# Binder edits against a Chloroflexota oxidoreductase

The target is a nitroreductase family deazaflavin-dependent oxidoreductase from a Chloroflexota bacterium.

Target sequence: MTSDYAEFTRMLMDDIRSHGAVTTGPMAGRPLMILTTTGARTGQERTAIVTYTRDADRYVIAASKSGAPTNPAWYYNLQANPEVTVELGGEKLRAHARVTSGAERDRLWKQHAEERPEFREYPKMTDRVIPMILLERID

Starting minibinder sequence: MSDKEKIRELFKENFPEYPGKVAEEVAKNAGPIKSKIDILQVAFIVMVDSNEEEDADKFYEILKKAYQ

Predicted starting complex, target first:
Amino acid sequence: MTSDYAEFTRMLMDDIRSHGAVTTGPMAGRPLMILTTTGARTGQERTAIVTYTRDADRYVIAASKSGAPTNPAWYYNLQANPEVTVELGGEKLRAHARVTSGAERDRLWKQHAEERPEFREYPKMTDRVIPMILLERID
Amino acid sequence: MSDKEKIRELFKENFPEYPGKVAEEVAKNAGPIKSKIDILQVAFIVMVDSNEEEDADKFYEILKKAYQ
Repeated sequence: MTSDYAEFTRMLMDDIRSHGAVTTGPMAGRPLMILTTTGARTGQERTAIVTYTRDADRYVIAASKSGAPTNPAWYYNLQANPEVTVELGGEKLRAHARVTSGAERDRLWKQHAEERPEFREYPKMTDRVIPMILLERID
Repeated sequence: MSDKEKIRELFKENFPEYPGKVAEEVAKNAGPIKSKIDILQVAFIVMVDSNEEEDADKFYEILKKAYQ
């Protein structure tokens, strides 16, 4: 039996797939993607809902976990298996995930935080350097 | 106590490993609580960007008890 919350998240994913965004609630209109990774431990597909920004024809996501001291599970998954599925804007595509470093990471972070100001606080909450991931379309 | 204050305090109490500003962000994005749907939407804020469905589900249950 699925929990109330699991049922609710399924509804929201259907909303993203059908309308390209969640249409109700406090997250309505936020640029969200459905990211499907392969579980690093299990080998099973795992889905997550992640805020994204754009860098030219590429997508940018931050392993922010809202400022928590650990990285989110999908970060470890895409390091183990970098070919991922992205669903956004009414489209479904395959992408190669690349963890960025140095000046490239810093540029993407600044760009991401300018577009999504809520991200500015997360580095102040943790000692970890928040990874920035580029998603480059491969299909 | 307002819905936002109640949500902030419940999150801080039950997820002390998260920085206090995470509780503020969750509370800031929360709308008024009038029904179970509103509680589910607050829990969803926890899940976004983190794939922390387990924490979101746990927080949903905590909120459900507090608002029953």

Every structure and outcome here is a computed prediction, with nothing measured in a laboratory.

## Trial 1: Asp49 to Glu and Tyr60 to Phe

Binder Asp49 forms a salt bridge with target Arg30 and hydrogen bonds with Ile49 and Thr51. Binder Tyr60 hydrogen-bonds to target Asp4 and touches Tyr5. With Glu and Phe in their places, does predicted affinity rise or fall?

Result: Neither, so the start remains the running best. Glu49 keeps the salt bridge but bonds to target Ser66 instead, while Phe60 loses the Asp4 bond and touches target Thr2 and Tyr5. Gains and losses may cancel.

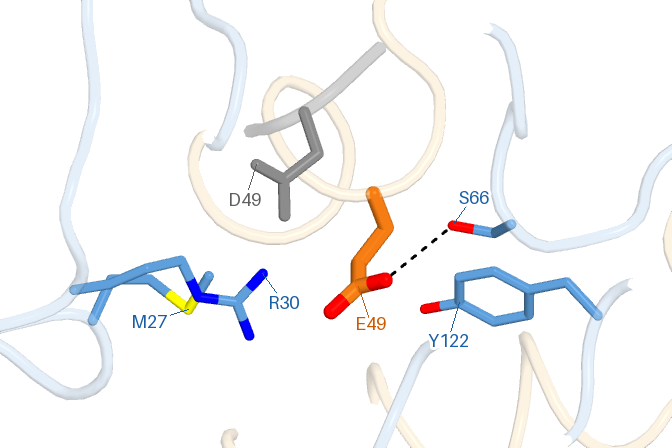
Asp49 to Glu, with the old binder laid onto the new pose, the old side chain gray, the new one orange and target Met27, Arg30, Ser66 and Tyr122 blue. In every panel, a dashed line is a polar contact in that particular model; the description keeps to bonds found in a majority of the models.

## Trial 2: Asp57 to Glu

Binder Asp57, in helix 4, rests against target Tyr5. Does Glu here give the target a stronger predicted partner?

Result: Yes, and this becomes the running best. Glu57 still meets Tyr5, and binder Asn51 gains a hydrogen bond to target Trp74, while binder Ala43 and Ala56 lose contact with Tyr5. The longer side chain may let the binder settle differently.

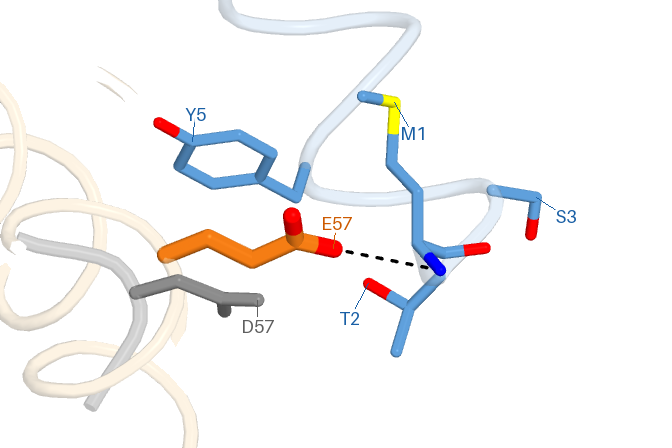
Asp57 to Glu, with target Met1, Thr2, Ser3 and Tyr5.

## Trial 3: Leu40 to Phe and Glu57 to Asp

Binder Leu40, in helix 3, lies against target Tyr5 and Phe8, and binder Glu57 also touches Tyr5. Should Phe40 with a return to Asp57 be expected to gain binding?

Result: No, predicted binding is far worse, and both edits are dropped. The binder cannot be placed reliably, so its contacts are unknown. Since the start accommodates Asp57, crowding by the Phe40 ring is a plausible cause.

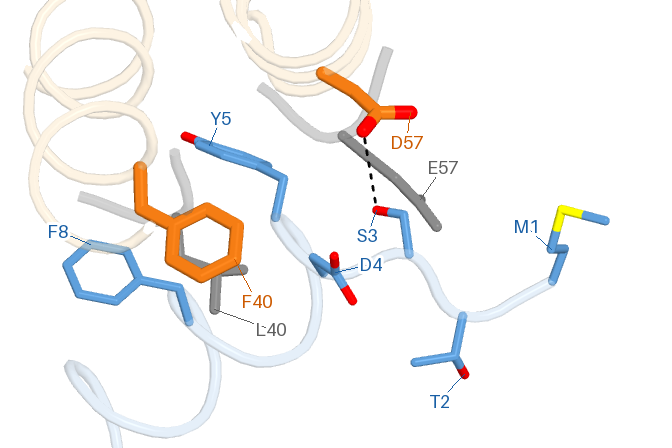
Leu40 to Phe and Glu57 to Asp, with target Met1, Asp4, Tyr5 and Phe8.

## Trial 4: Phe44 to Trp

Binder Phe44, in helix 3, sits in a hydrophobic patch of target Leu12, Val22, Met27, Leu32 and Ile49. Does Trp tend to improve or spoil modelled binding?

Result: It seems to do neither, and Phe44 stays. Trp44 contacts target Phe8, Leu12, Val22 and Ile49 and hydrogen-bonds to Thr9. The patch apparently accepts either large aromatic side chain.

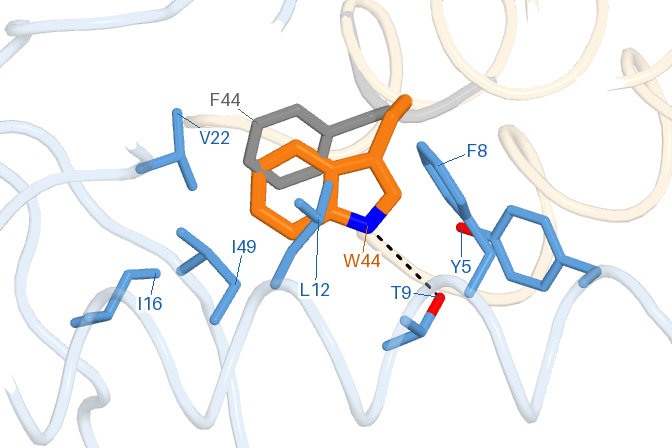
Phe44 to Trp, with target Phe8, Thr9, Leu12, Val22 and Ile49.

## Trial 5: Gln41 to Ile

Binder Gln41, in helix 3, touches target Phe8 and Pro26. Is the Ile variant predicted to be the better binder?

Result: No, it is predicted worse and is set aside. Ile41 retains only Pro26, and binder Asn51 loses its bond to target Trp74. A shorter, branched side chain may be unable to span Phe8 and Pro26.

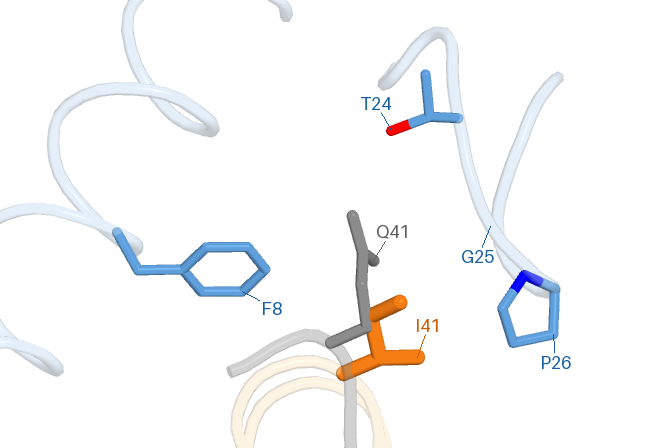
Gln41 to Ile, with target Phe8, Thr24, Gly25 and Pro26.

## Trial 6: Lys36 to Arg

Binder Lys36, in helix 3, forms a salt bridge with target Asp4. Does the Arg variant lose or gain predicted affinity?

Result: Neither, so Lys36 stays. Arg36 makes the same salt bridge, which suggests that either positive side chain serves here.

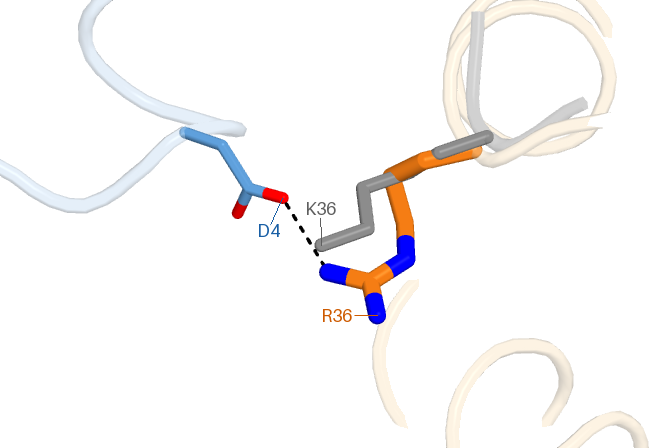
Lys36 to Arg, with target Asp4.

## Trial 7: Glu17 to Asp

Binder Glu17, in a loop, only grazes target Pro69. Does Asp make a stronger predicted partner than the running best?

Result: No, an equivalent one, and the edit is not kept. Asp17 is just as peripheral, so shortening the side chain probably changes little at the interface.

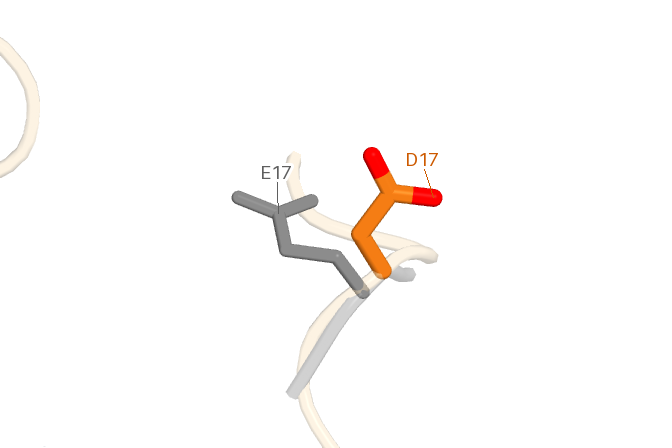
Glu17 to Asp, with no target residue near enough to draw.

## Trial 8: Lys21 to Trp

Binder Lys21, in helix 2, pairs its charge with target Glu121 and touches Met125. Should Trp here count as a predicted gain of binding?

Result: No, it is neutral, and Lys21 stays. Trp21 gives up the salt bridge and lies against target Tyr122 and Met125. The new packing may compensate, or the bridge may matter little.

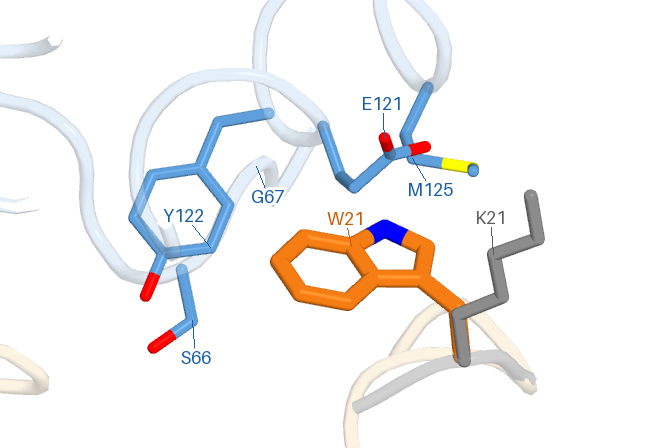
Lys21 to Trp, with target Glu121, Tyr122 and Met125.

## Trial 9: Phe44 to His

Binder Phe44 occupies the nonpolar patch around target Leu12, Met27 and Ile49. Is His expected to improve or spoil binding?

Result: It spoils predicted binding and is dropped. His44 hydrogen-bonds to target Tyr5 and touches Phe8, keeping only Leu12 from the old patch, while binder Ile45 loses target Pro26 and Met27. Unlike Phe or Trp, this ring is probably too small and polar for the site.

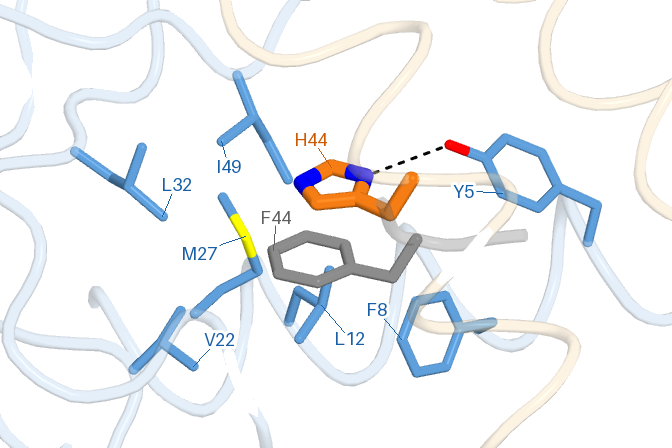
Phe44 to His, with target Tyr5, Phe8, Leu12, Met27 and Ile49.

## Trial 10: Ala43 to Leu

Binder Ala43, in helix 3, scarcely reaches target Tyr5. Is the Leu variant predicted to bind better?

Result: No, it is predicted worse, so Ala43 stays. Leu43 makes fuller contact with Tyr5, but binder Ile45 loses target Pro26 and binder Asn51 loses its bond to target Trp74. The extra bulk may nudge helix 3 out of place.

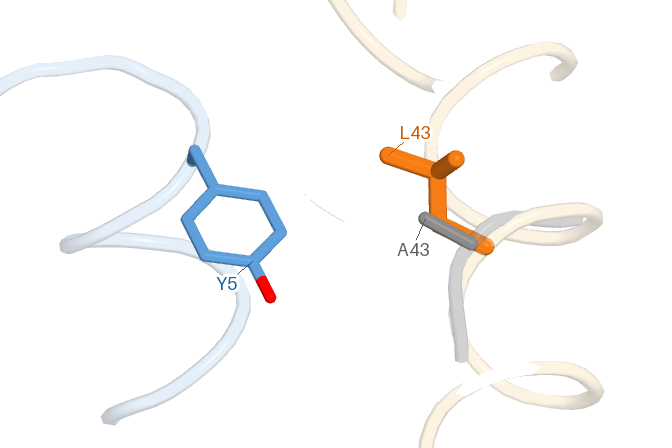
Ala43 to Leu, with target Tyr5.

## Trial 11: Lys21 to Arg and Leu40 to Thr

Binder Lys21 meets target Glu121 and Met125, while binder Leu40 meets target Tyr5 and Phe8. Do Arg21 and Thr40 together raise or lower computed affinity?

Result: They lower it, and neither is kept. Arg21 retains only Met125, and Thr40 only Phe8. The Trp21 variant loses the same salt bridge without penalty, which casts suspicion on the small, polar Thr40, though neither edit is tested alone.

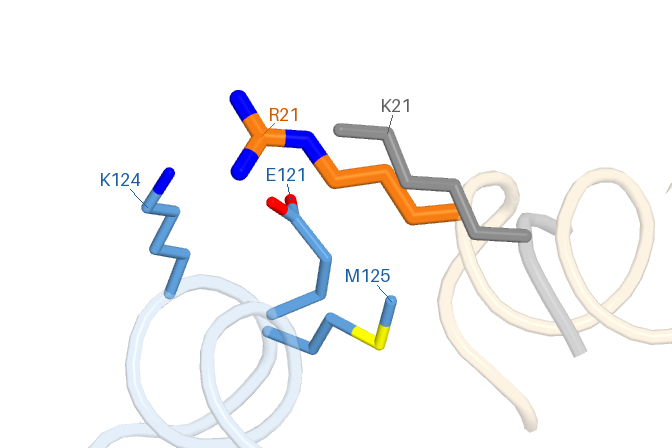
Lys21 to Arg, with target Glu121, Lys124 and Met125.

## Trial 12: Pro19 to Trp

Binder Pro19, in a loop, nestles against target Gly67, Ala68 and Met125. Does Trp offer the target a stronger modelled partner?

Result: No, a comparable one, and Pro19 stays. Trp19 merely brushes Met125, so the proline's contacts seem to contribute little.

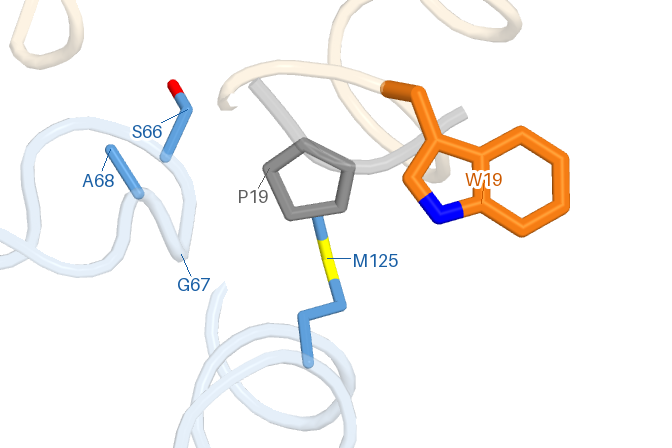
Pro19 to Trp, with target Ser66, Gly67, Ala68 and Met125.

## Trial 13: Asp49 to Leu and Asn51 to Gln

In the running best, binder Asp49, late in helix 3, forms a salt bridge with target Arg30 and backbone hydrogen bonds with Ser66. Binder Asn51, in the following loop, bonds to target Trp74 and the Ile49 backbone. Should Leu49 with Gln51 be expected to gain binding?

Result: Yes, the predicted gain is large, and this becomes the running best. Leu49 loses the salt bridge but keeps the Ser66 bonds. Gln51 hydrogen-bonds to the backbone of target Ala62, Ser64 and Lys65 and fits against Lys65, Pro72 and Trp74. Binder Tyr18 also gains a bond to target Lys65. Glutamine's longer reach may suit this target loop, but the credit cannot be divided between the edits.

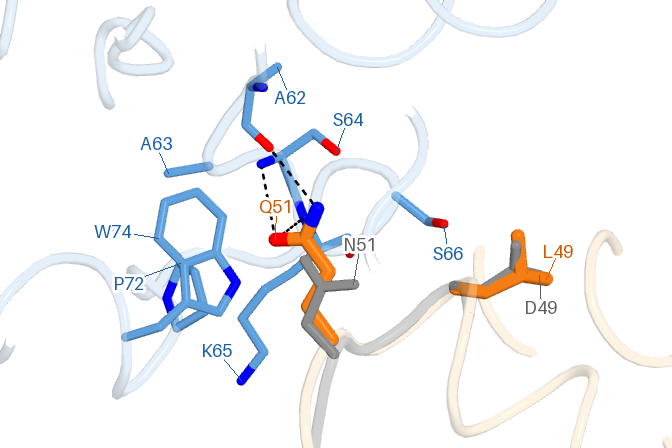
Asp49 to Leu and Asn51 to Gln, with target Ala62, Ser64, Lys65, Ser66, Pro72 and Trp74.

## Trial 14: Val22 to Thr

Binder Val22, in helix 2, touches target Ser66. Does Thr tend to improve or spoil predicted binding?

Result: It improves it, giving a new running best. Thr22 hydrogen-bonds to the Ser66 backbone. Binder Glu25 also gains a bond to Ser66, and binder Glu54 a salt bridge with target Arg46. Threonine probably helps by offering this polar loop a hydroxyl within a valine-like shape.

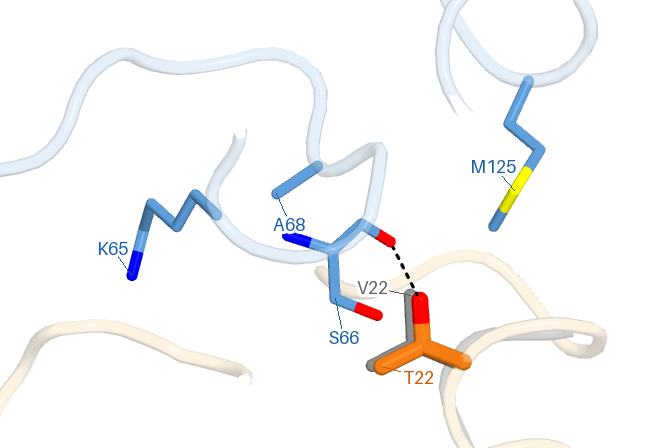
Val22 to Thr, with target Lys65, Ser66, Ala68 and Met125.

## Trial 15: Gln41 to Trp and Glu53 to Pro

Binder Gln41 contacts target Phe8, Gly25 and Pro26, while binder Glu53, in helix 4, only skims target Tyr5 and Thr47. Is the variant with Trp41 and Pro53 predicted to be the better binder?

Result: No, it is comparable, and neither edit is kept. Trp41 adds target Leu12 and Thr24 to the old contacts, and Pro53 remains marginal. Losses elsewhere, including the bond from binder Tyr18 to target Lys65, may offset the wider coverage.

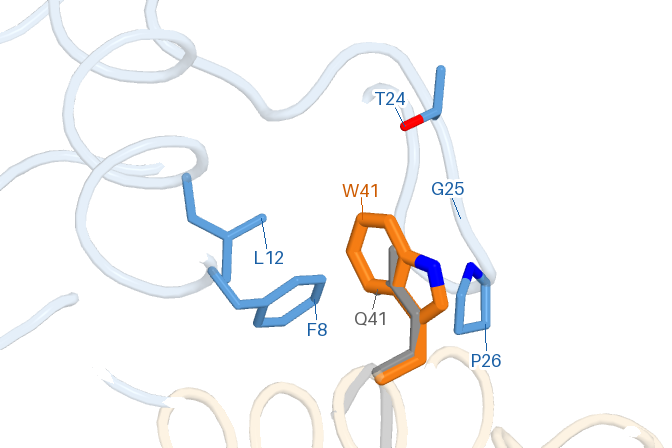
Gln41 to Trp, with target Phe8, Leu12, Thr24, Gly25 and Pro26.

## Trial 16: Glu25 to Gln

Binder Glu25, in helix 2, hydrogen-bonds to target Ser66 and Tyr122. Does the Gln variant lose or gain predicted affinity?

Result: Neither, so Glu25 stays. Gln25 loses both bonds and only grazes target Glu121. The contacts do not explain why this costs so little.

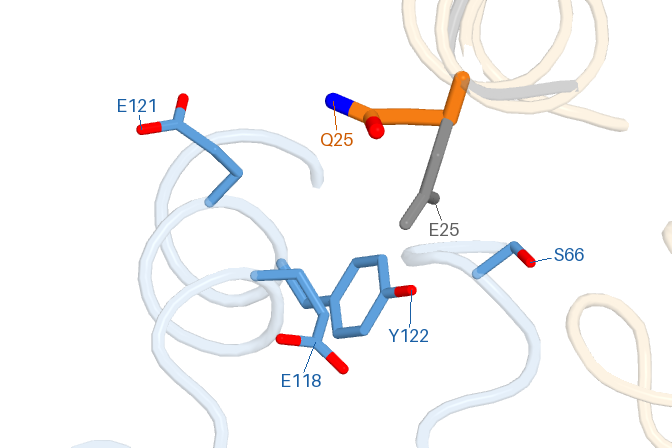
Glu25 to Gln, with target Ser66, Glu118, Glu121 and Tyr122.

## The overall best design

The best design carries Asp57 to Glu, Asp49 to Leu, Asn51 to Gln and Val22 to Thr. It is predicted to bind far better than the start, with a confidently modelled interface.

Final sequence: MSDKEKIRELFKENFPEYPGKTAEEVAKNAGPIKSKIDILQVAFIVMVLSQEEEDAEKFYEILKKAYQ

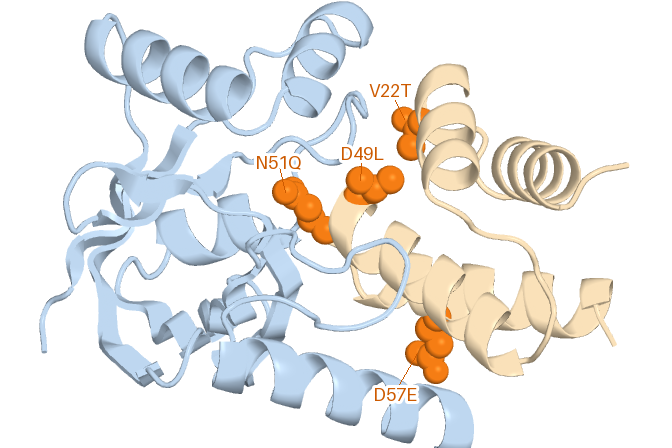
The whole final complex, with the target pale blue, the binder pale orange and side chains that differ from the start as orange spheres.

## What this target wants from a binder

The predictions favor a hydrophobic face on binder helix 3. Position 44 suits a large aromatic, Phe or Trp, against target Leu12, Val22 and Ile49, and position 40 suits Leu against target Tyr5 and Phe8. Position 41 does best when it reaches both target Phe8 and Pro26, and position 43 when it stays small. In helix 4, Glu57 is preferred to Asp beside target Tyr5.

Along target Ala62 to Ser66, the predictions favor hydrogen bonds to the backbone, supplied by binder Thr22 and by Gln51 together with Leu49. The salt bridges to target Arg30 and Glu121 appear replaceable, and the single edits at binder positions 17, 19, 21, 25 and 36 make little difference.

The predictions argue against binder His44, Ile41 and Leu43 and, less certainly because each comes with another edit, Phe40 and Thr40. Added bulk alone brings no predicted gain, even where it touches more of the target.